Interviewer: The target is carbonic anhydrase: MENKFATCLNCMDGRTQLPVINWIKDSYPVEYVDMITEPGIVGLLSAEKYDTGFLKKLNISTNQHGSRHIFVVGHHDCAGNPVSEELHKKQVLISVAVLKRLLPSLEVIGLWVDEKFEVNKL

The starting antibody Fv, numbered sequentially along each chain, is: VH: EVQLVQSGAEVKKPGSSVKVSCKASGYTFRYDYMSWVRQAPGQGLEWMGEILLEPGRTYYAQKFQGRVTITADESTSTAYMELSSLRSEDTAVYYCARLILEDDSYERYWGQGTLVTVSS VL: NFMLTQPHSVSESPGKTVTISCTRSSGNIGILGVQWYQQRPGSAPTTVIYRYNKRQSGVPDRFSGSIDSSSNSASLTISGLKTEDEADYYCQSSDQSLKVWVFGGGTKLTVL

The two are predicted to dock like this:
Amino acid sequence: MENKFATCLNCMDGRTQLPVINWIKDSYPVEYVDMITEPGIVGLLSAEKYDTGFLKKLNISTNQHGSRHIFVVGHHDCAGNPVSEELHKKQVLISVAVLKRLLPSLEVIGLWVDEKFEVNKL
Amino acid sequence: EVQLVQSGAEVKKPGSSVKVSCKASGYTFRYDYMSWVRQAPGQGLEWMGEILLEPGRTYYAQKFQGRVTITADESTSTAYMELSSLRSEDTAVYYCARLILEDDSYERYWGQGTLVTVSS
Amino acid sequence: NFMLTQPHSVSESPGKTVTISCTRSSGNIGILGVQWYQQRPGSAPTTVIYRYNKRQSGVPDRFSGSIDSSSNSASLTISGLKTEDEADYYCQSSDQSLKVWVFGGGTKLTVL
Repeated sequence: MENKFATCLNCMDGRTQLPVINWIKDSYPVEYVDMITEPGIVGLLSAEKYDTGFLKKLNISTNQHGSRHIFVVGHHDCAGNPVSEELHKKQVLISVAVLKRLLPSLEVIGLWVDEKFEVNKL
Repeated sequence: EVQLVQSGAEVKKPGSSVKVSCKASGYTFRYDYMSWVRQAPGQGLEWMGEILLEPGRTYYAQKFQGRVTITADESTSTAYMELSSLRSEDTAVYYCARLILEDDSYERYWGQGTLVTVSS
Repeated sequence: NFMLTQPHSVSESPGKTVTISCTRSSGNIGILGVQWYQQRPGSAPTTVIYRYNKRQSGVPDRFSGSIDSSSNSASLTISGLKTEDEADYYCQSSDQSLKVWVFGGGTKLTVL
């Protein structure tokens, strides 16, 4: 199966989206990145508080677009998830475990965007 | 090497409870799942529930909701499954099974099983 | 809310190849995953295949897994059959909506 799409679960914070898209396209052989956003998405994912609307978007990206890589992105200075950096990174790792359990055939990668807007793999 | 060692066989009366332990060695509890699966004599495998070890979040099969409690003790690397209000049909071998997610492993390891016999 | 269907039994001669099927009734098997477990008589299950085509550490390379998206099915293939491969084989997949594991009914492999 040709894998042209990646799925990115990212905060709505516009400061982070282009850095993350560029990092994904530089690191993986994909042409397009489906951006699925929520304010403080990592807090939502780690608490499993996502709804049917989120699951529908994820399904479109993985089933219809054929994405096999899911990126879960936390970032510095997140208004929608105002917790310490340590806790936020832990929430990324919990979110990765939740998604790996739900979609065990897909690759799930945790990312951190620091205060310099550099993307780091967790 | 990941090893899961379960507590020994038990004989219980109807209406009582059983608590089976599953100690993990060779690996530290983190962002992984521990599942509990049982197998009645001559039957297939039946999933009972699981725990996401960090932060300790549990998930239960509907059939067992209200009767099963899954816990974990990170300090001893031990998970527990307690089944209450035992009936004769709860006679089975109970297995723990660990899903390792660190380093994109996804490998799954099984305990040796604990026979629980429920009889009058 | 889905089922995994396996043949009740399969048999084949030593040295030959056998394939055990597992069909998922709904939901994309390629995303929701398939694990394969081997259970010899009187023993605990052991994992053979995870993520539909990855071998668990210590499993011989004569065991392989695959999926067919068009039929929404998975296959466990065992080449170079040995008598010690005689066991029950279970497939398992995840139910997103109920957050549970679902097992197939098991396949008894006989090596004749």

Designer: All structures and outcomes here are computed predictions, and none is confirmed by experiment.

Interviewer: True or false: the light R51F variant binds less tightly than the starting design, our reference.

Designer: True, it is predicted to bind far less tightly. Light Arg51, in CDR-L2, hydrogen-bonds to the backbone of target Pro104 and Leu106. Phenylalanine rests against that loop but cannot donate hydrogen bonds, which may explain the drop. Heavy Asp104 also switches its salt bridge from target Lys100 to Lys121.

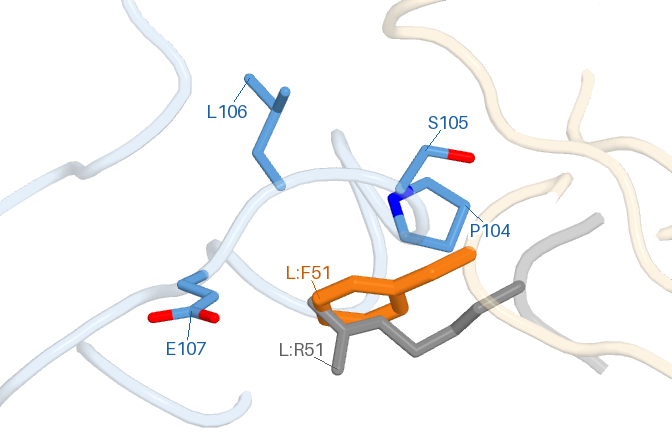
Light R51F beside target Pro104, Ser105, Leu106 and Glu107, with the old side chain gray, the new one orange and target residues blue. Throughout, dashed lines are the polar contacts of just the one model drawn; the text follows the consensus of the predictions, so the two can differ.

Interviewer: How would light R51I change the interaction?

Designer: It would weaken it, by the prediction, though less than phenylalanine does. Isoleucine touches only target Ser105, and the same backbone hydrogen bonds disappear. With both nonpolar shapes losing, the loop's exposed backbone seems to prefer a polar partner here.

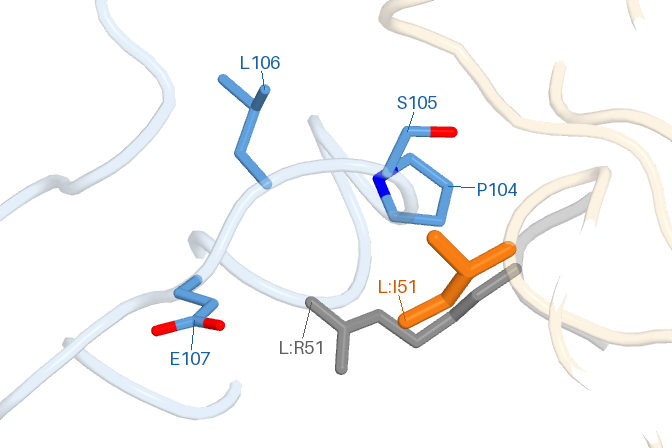
Light R51I with target Pro104 through Glu107.

Interviewer: True or false: with heavy R57G, the antibody no longer binds as well as the reference.

Designer: True, predicted binding is far worse. Heavy Arg57, in CDR-H2, forms a salt bridge with target Glu48, lies against Ala47 and hydrogen-bonds to the backbone of Ser46. Glycine has no side chain to do any of that, and may loosen its own loop. The variant cannot be placed reliably on the target, which suggests the arginine is an anchor.

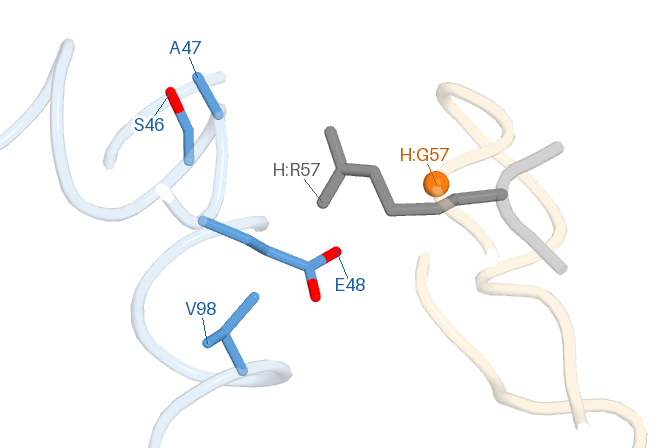
Heavy R57G with target Ser46, Ala47, Glu48 and Val98.

Interviewer: Does heavy Y106R improve affinity?

Designer: Yes, predicted affinity improves, and this becomes the reference. Heavy Tyr106, in CDR-H3, sits against target Lys100 and Pro104 and bonds to the Leu106 backbone, whereas the arginine holds no consistent contact in this model. Its neighbours rearrange: heavy Ile100 meets target Lys100 and Arg101, and heavy Glu102 forms a salt bridge with that lysine, while heavy Tyr33 and Leu101 lose hydrogen bonds. The benefit may be indirect, but the contacts do not settle it.

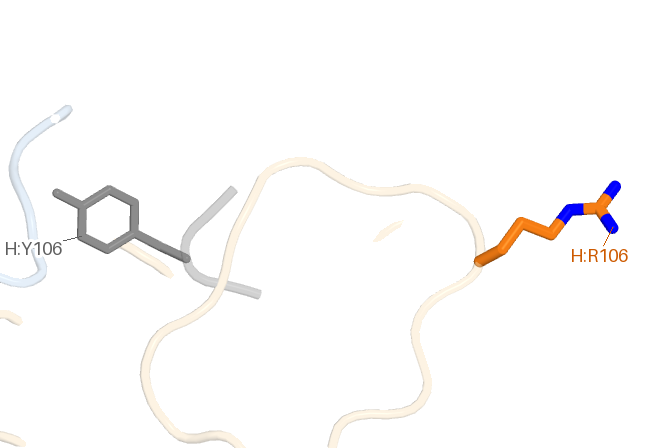
Heavy Y106R, with the earlier binder superimposed on the new pose.

Interviewer: How is binding affected by heavy Y31Q/light W101L?

Designer: Negatively, in the prediction. Heavy Tyr31 lies along a target helix at Lys90, Leu93 and Ile94, and glutamine keeps only the last two. Light Trp101 covers target Arg101 and Pro104, while leucine makes no lasting contact. Both replacements remove a broad aromatic surface, so either could be responsible.

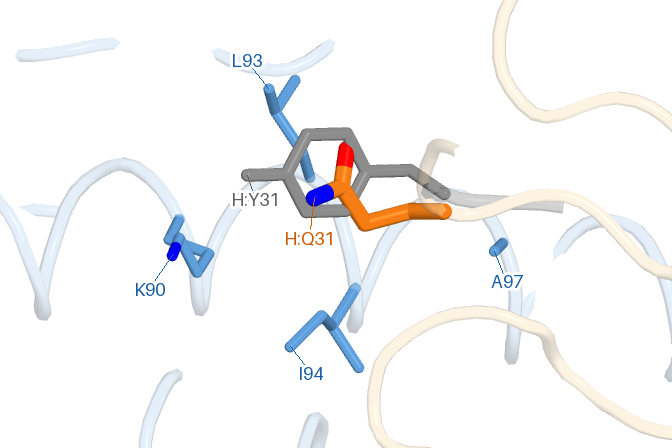
Heavy Y31Q with target Lys90, Leu93, Ile94 and Ala97.

Interviewer: True or false: the light R51E/Q96M variant binds less tightly than the reference.

Designer: True, its computed binding is weaker. Light Arg51 only leans on target Ser105 in this reference, and glutamate touches Pro104 as well, with the charge reversed. At light 96, methionine reaches target Leu55, Leu102 and Leu103 but gives up glutamine's hydrogen bond to the Leu102 backbone. The added packing apparently does not compensate, though the two effects cannot be separated.

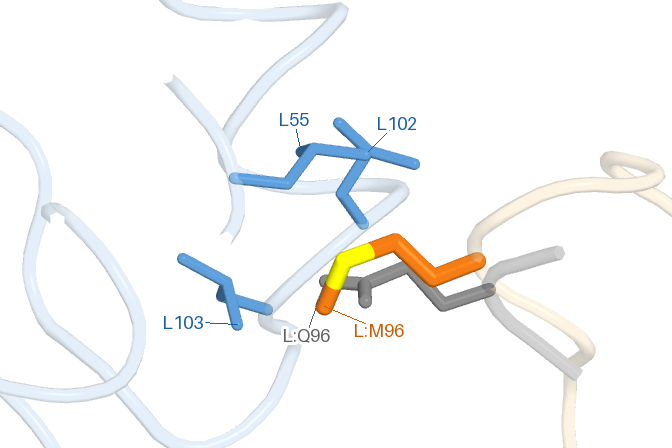
Light Q96M with target Leu55, Leu102 and Leu103.

Interviewer: How would heavy D32H/L52R change the interaction?

Designer: It is predicted to weaken it greatly, leaving no trustworthy bound arrangement. Heavy Asp32 just grazes target Ala97, and heavy Leu52 brushes target Glu48, Ile94, Ala97 and Val98. Larger side chains might crowd this mostly nonpolar helix face or distort the antibody's loops, but the pair does not show which replacement matters.

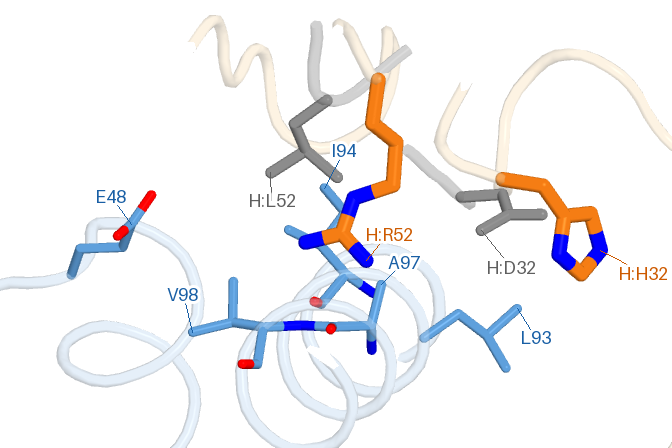
Heavy D32H/L52R overlaid on the reference pose, with target Glu48, Leu93, Ile94, Ala97 and Val98.

Interviewer: True or false: with heavy E54Y/Y59R, binding falls short of the reference.

Designer: True, it is expected to bind less well. Tyrosine at heavy 54 stays against target Ile94 but loses glutamate's salt bridge to Lys90. Arginine at heavy 59 trades tyrosine's hydrogen bond with target Glu48 for a salt bridge, yet also brings positive charge near target Arg101. The lost charge pair, the repulsion or both could account for it.

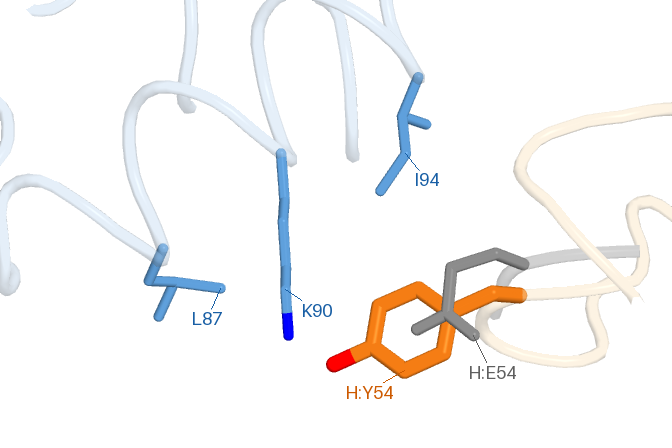
Heavy E54Y with target Leu87, Lys90 and Ile94.

Interviewer: Can you tell me whether heavy D32F improves affinity?

Designer: No, predicted affinity drops sharply, and the antibody has no dependable placement. The faint contact between heavy Asp32 and target Ala97 does not explain so large an effect. Both variants with a ring here fare badly, so the position may need a small or acidic residue to support the loop's shape.

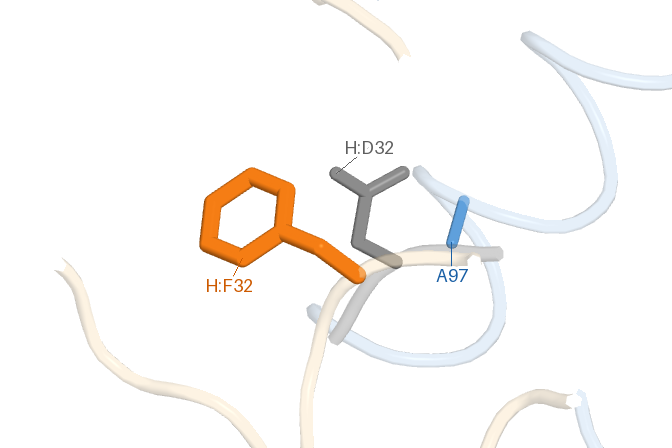
Heavy D32F overlaid on the reference pose, with target Ala97.

Interviewer: How is binding affected by heavy E102G/light Q96I?

Designer: It isn't, really: the prediction is about level, and the reference stays. Glycine removes the salt bridge from heavy Glu102 to target Lys100. Isoleucine at light 96 loses the hydrogen bond to the target Leu102 backbone but touches both Leu102 and Leu103. Either those polar contacts matter little, or losses and gains cancel.

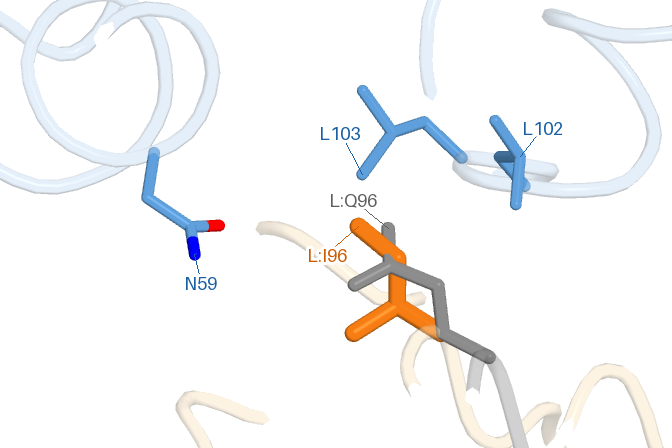
Light Q96I with target Asn59, Leu102 and Leu103.

Interviewer: True or false: the light W101Y variant binds less tightly than the reference.

Designer: True, modelled binding is weaker. Tyrosine keeps tryptophan's contact with target Arg101 but no longer reaches Pro104, and light Ser94 loses its hydrogen bond to that arginine. The earlier leucine variant loses those two contacts too, suggesting that the larger double ring fills this space better.

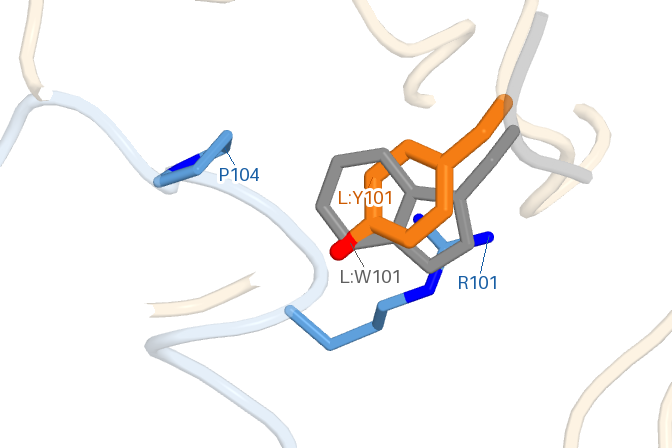
Light W101Y with target Arg101 and Pro104.

Interviewer: How would light I31V/S94F change the interaction?

Designer: It would strengthen it, as predicted, and both replacements join the reference. Light Ile31 touches target Asn63 and Leu103; the smaller valine sits against Leu103 and Leu106, and its backbone bonds to target Ser105, as does that of light Gly30. At light 94, phenylalanine exchanges serine's hydrogen bond for broader packing across target Arg101, Leu102 and Pro104. The pair plausibly fits the helix end and following loop more closely, though neither can be credited alone.

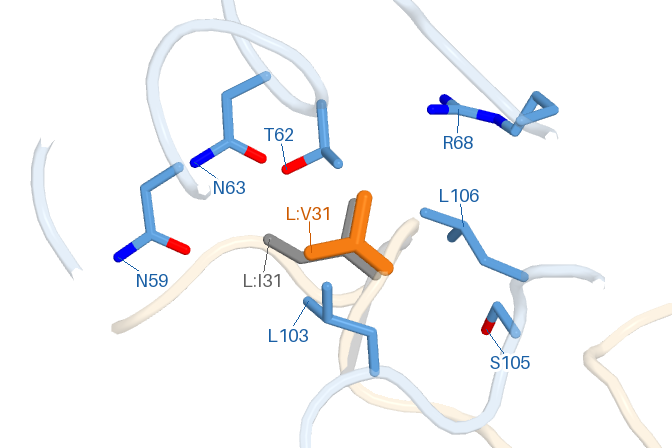
Light I31V with target residues including Asn63, Leu103, Ser105 and Leu106.

Interviewer: True or false: with heavy L52W/E102Y, the antibody no longer binds as well as this reference.

Designer: True, it is predicted to bind much less well, and no convincing complex emerges. In the reference, heavy Leu52 rests on target Ala97 and heavy Glu102 pairs with target Lys100. Losing that salt bridge is tolerated in the glycine variant, so added bulk at one or both sites seems the likelier cause.

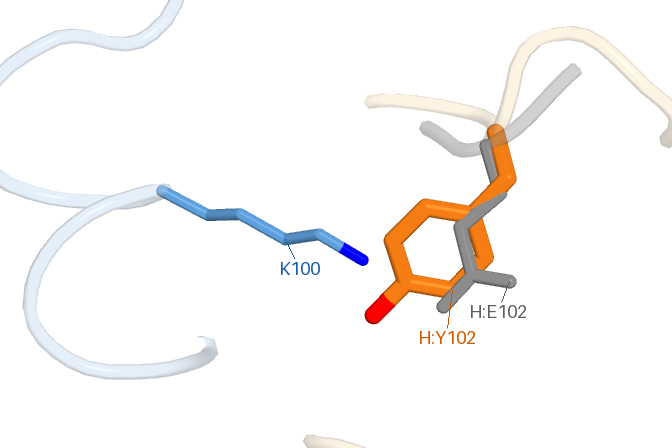
Heavy E102Y overlaid on the reference pose, with target Lys100.

Interviewer: Does heavy E102W/light I29H improve affinity?

Designer: No, computed affinity falls steeply. Heavy Glu102's salt bridge and light Ile29's slight touch on target Ser105 vanish, and neither new side chain engages consistently. The antibody shifts, breaking hydrogen bonds from light Asn28 to target Asn63 and from light Gly30 to target Ser105. Tryptophan may crowd CDR-H3, or histidine may unsettle CDR-L1.

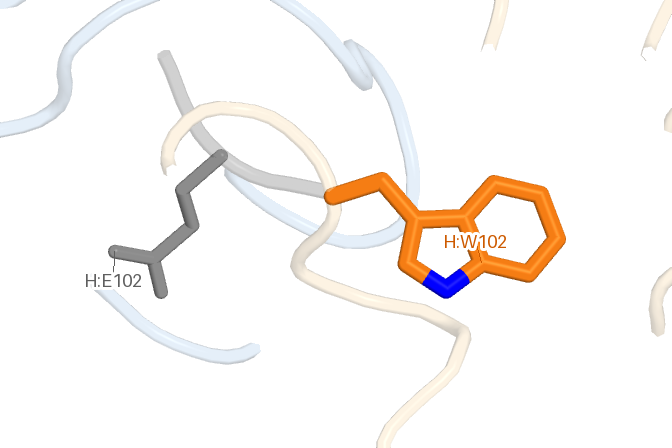
Heavy E102W, with the earlier binder superimposed on the new pose.

Interviewer: How is binding affected by heavy F29Y/light S97I?

Designer: Positively, in the prediction, so both are kept. Neither original residue has a stable target contact. Afterwards, heavy Tyr29 only skims target Leu93, and light Ile97 still has none. Elsewhere, heavy Leu101 regains its hold on target Ala97 and Lys100, while heavy Ile100 and Glu102 lose contacts. The loops may settle differently, but the contacts give no clear explanation.

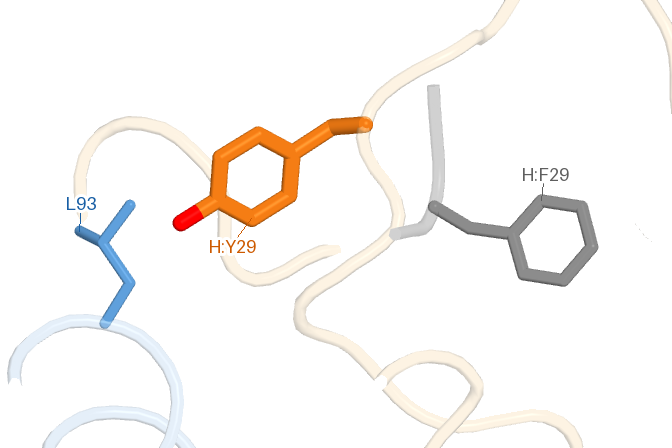
Heavy F29Y with target Leu93.

Interviewer: Which design ranks best overall?

Designer: The one carrying heavy F29Y/Y106R and light I31V/S94F/S97I. It is predicted to bind far better than the start, with a confidently modelled interface. In this complex, heavy Arg106 hydrogen-bonds to the backbone of target Pro104 and Leu106, despite lying near the like charge of target Lys100.

Its sequence is: VH: EVQLVQSGAEVKKPGSSVKVSCKASGYTYRYDYMSWVRQAPGQGLEWMGEILLEPGRTYYAQKFQGRVTITADESTSTAYMELSSLRSEDTAVYYCARLILEDDSRERYWGQGTLVTVSS VL: NFMLTQPHSVSESPGKTVTISCTRSSGNIGVLGVQWYQQRPGSAPTTVIYRYNKRQSGVPDRFSGSIDSSSNSASLTISGLKTEDEADYYCQSFDQILKVWVFGGGTKLTVL

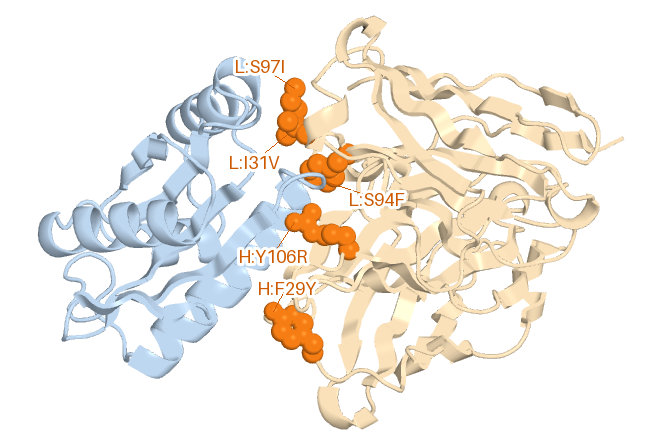
The whole final complex, with the target pale blue, the binder pale orange and side chains that differ from the start as orange spheres.

Interviewer: What does this target want from a binder?

Designer: The predictions favor matched charges around its helix and the nearby loop: heavy Arg57 and light Lys99 for target Glu48, heavy Glu54 for target Lys90, and heavy Glu50 for target Arg101. Of these, only heavy Arg57 is tested alone. The helix face is covered by aromatic heavy Tyr31 and Tyr33 and the moderately sized, nonpolar heavy Leu52.

Along target Arg101 to Leu106, they favor large rings at light 94 and 101, with compact valine at light 31 accompanying the phenylalanine. The loop's backbone appears to suit hydrogen-bond donors, here arginines at light 51 and heavy 106.

They disfavor stripping the side chain from heavy 57, making light 51 nonpolar, shrinking light Trp101 and putting a ring at heavy 32. Extra bulk at heavy 52 or 102 also looks risky, though that evidence comes only from paired replacements.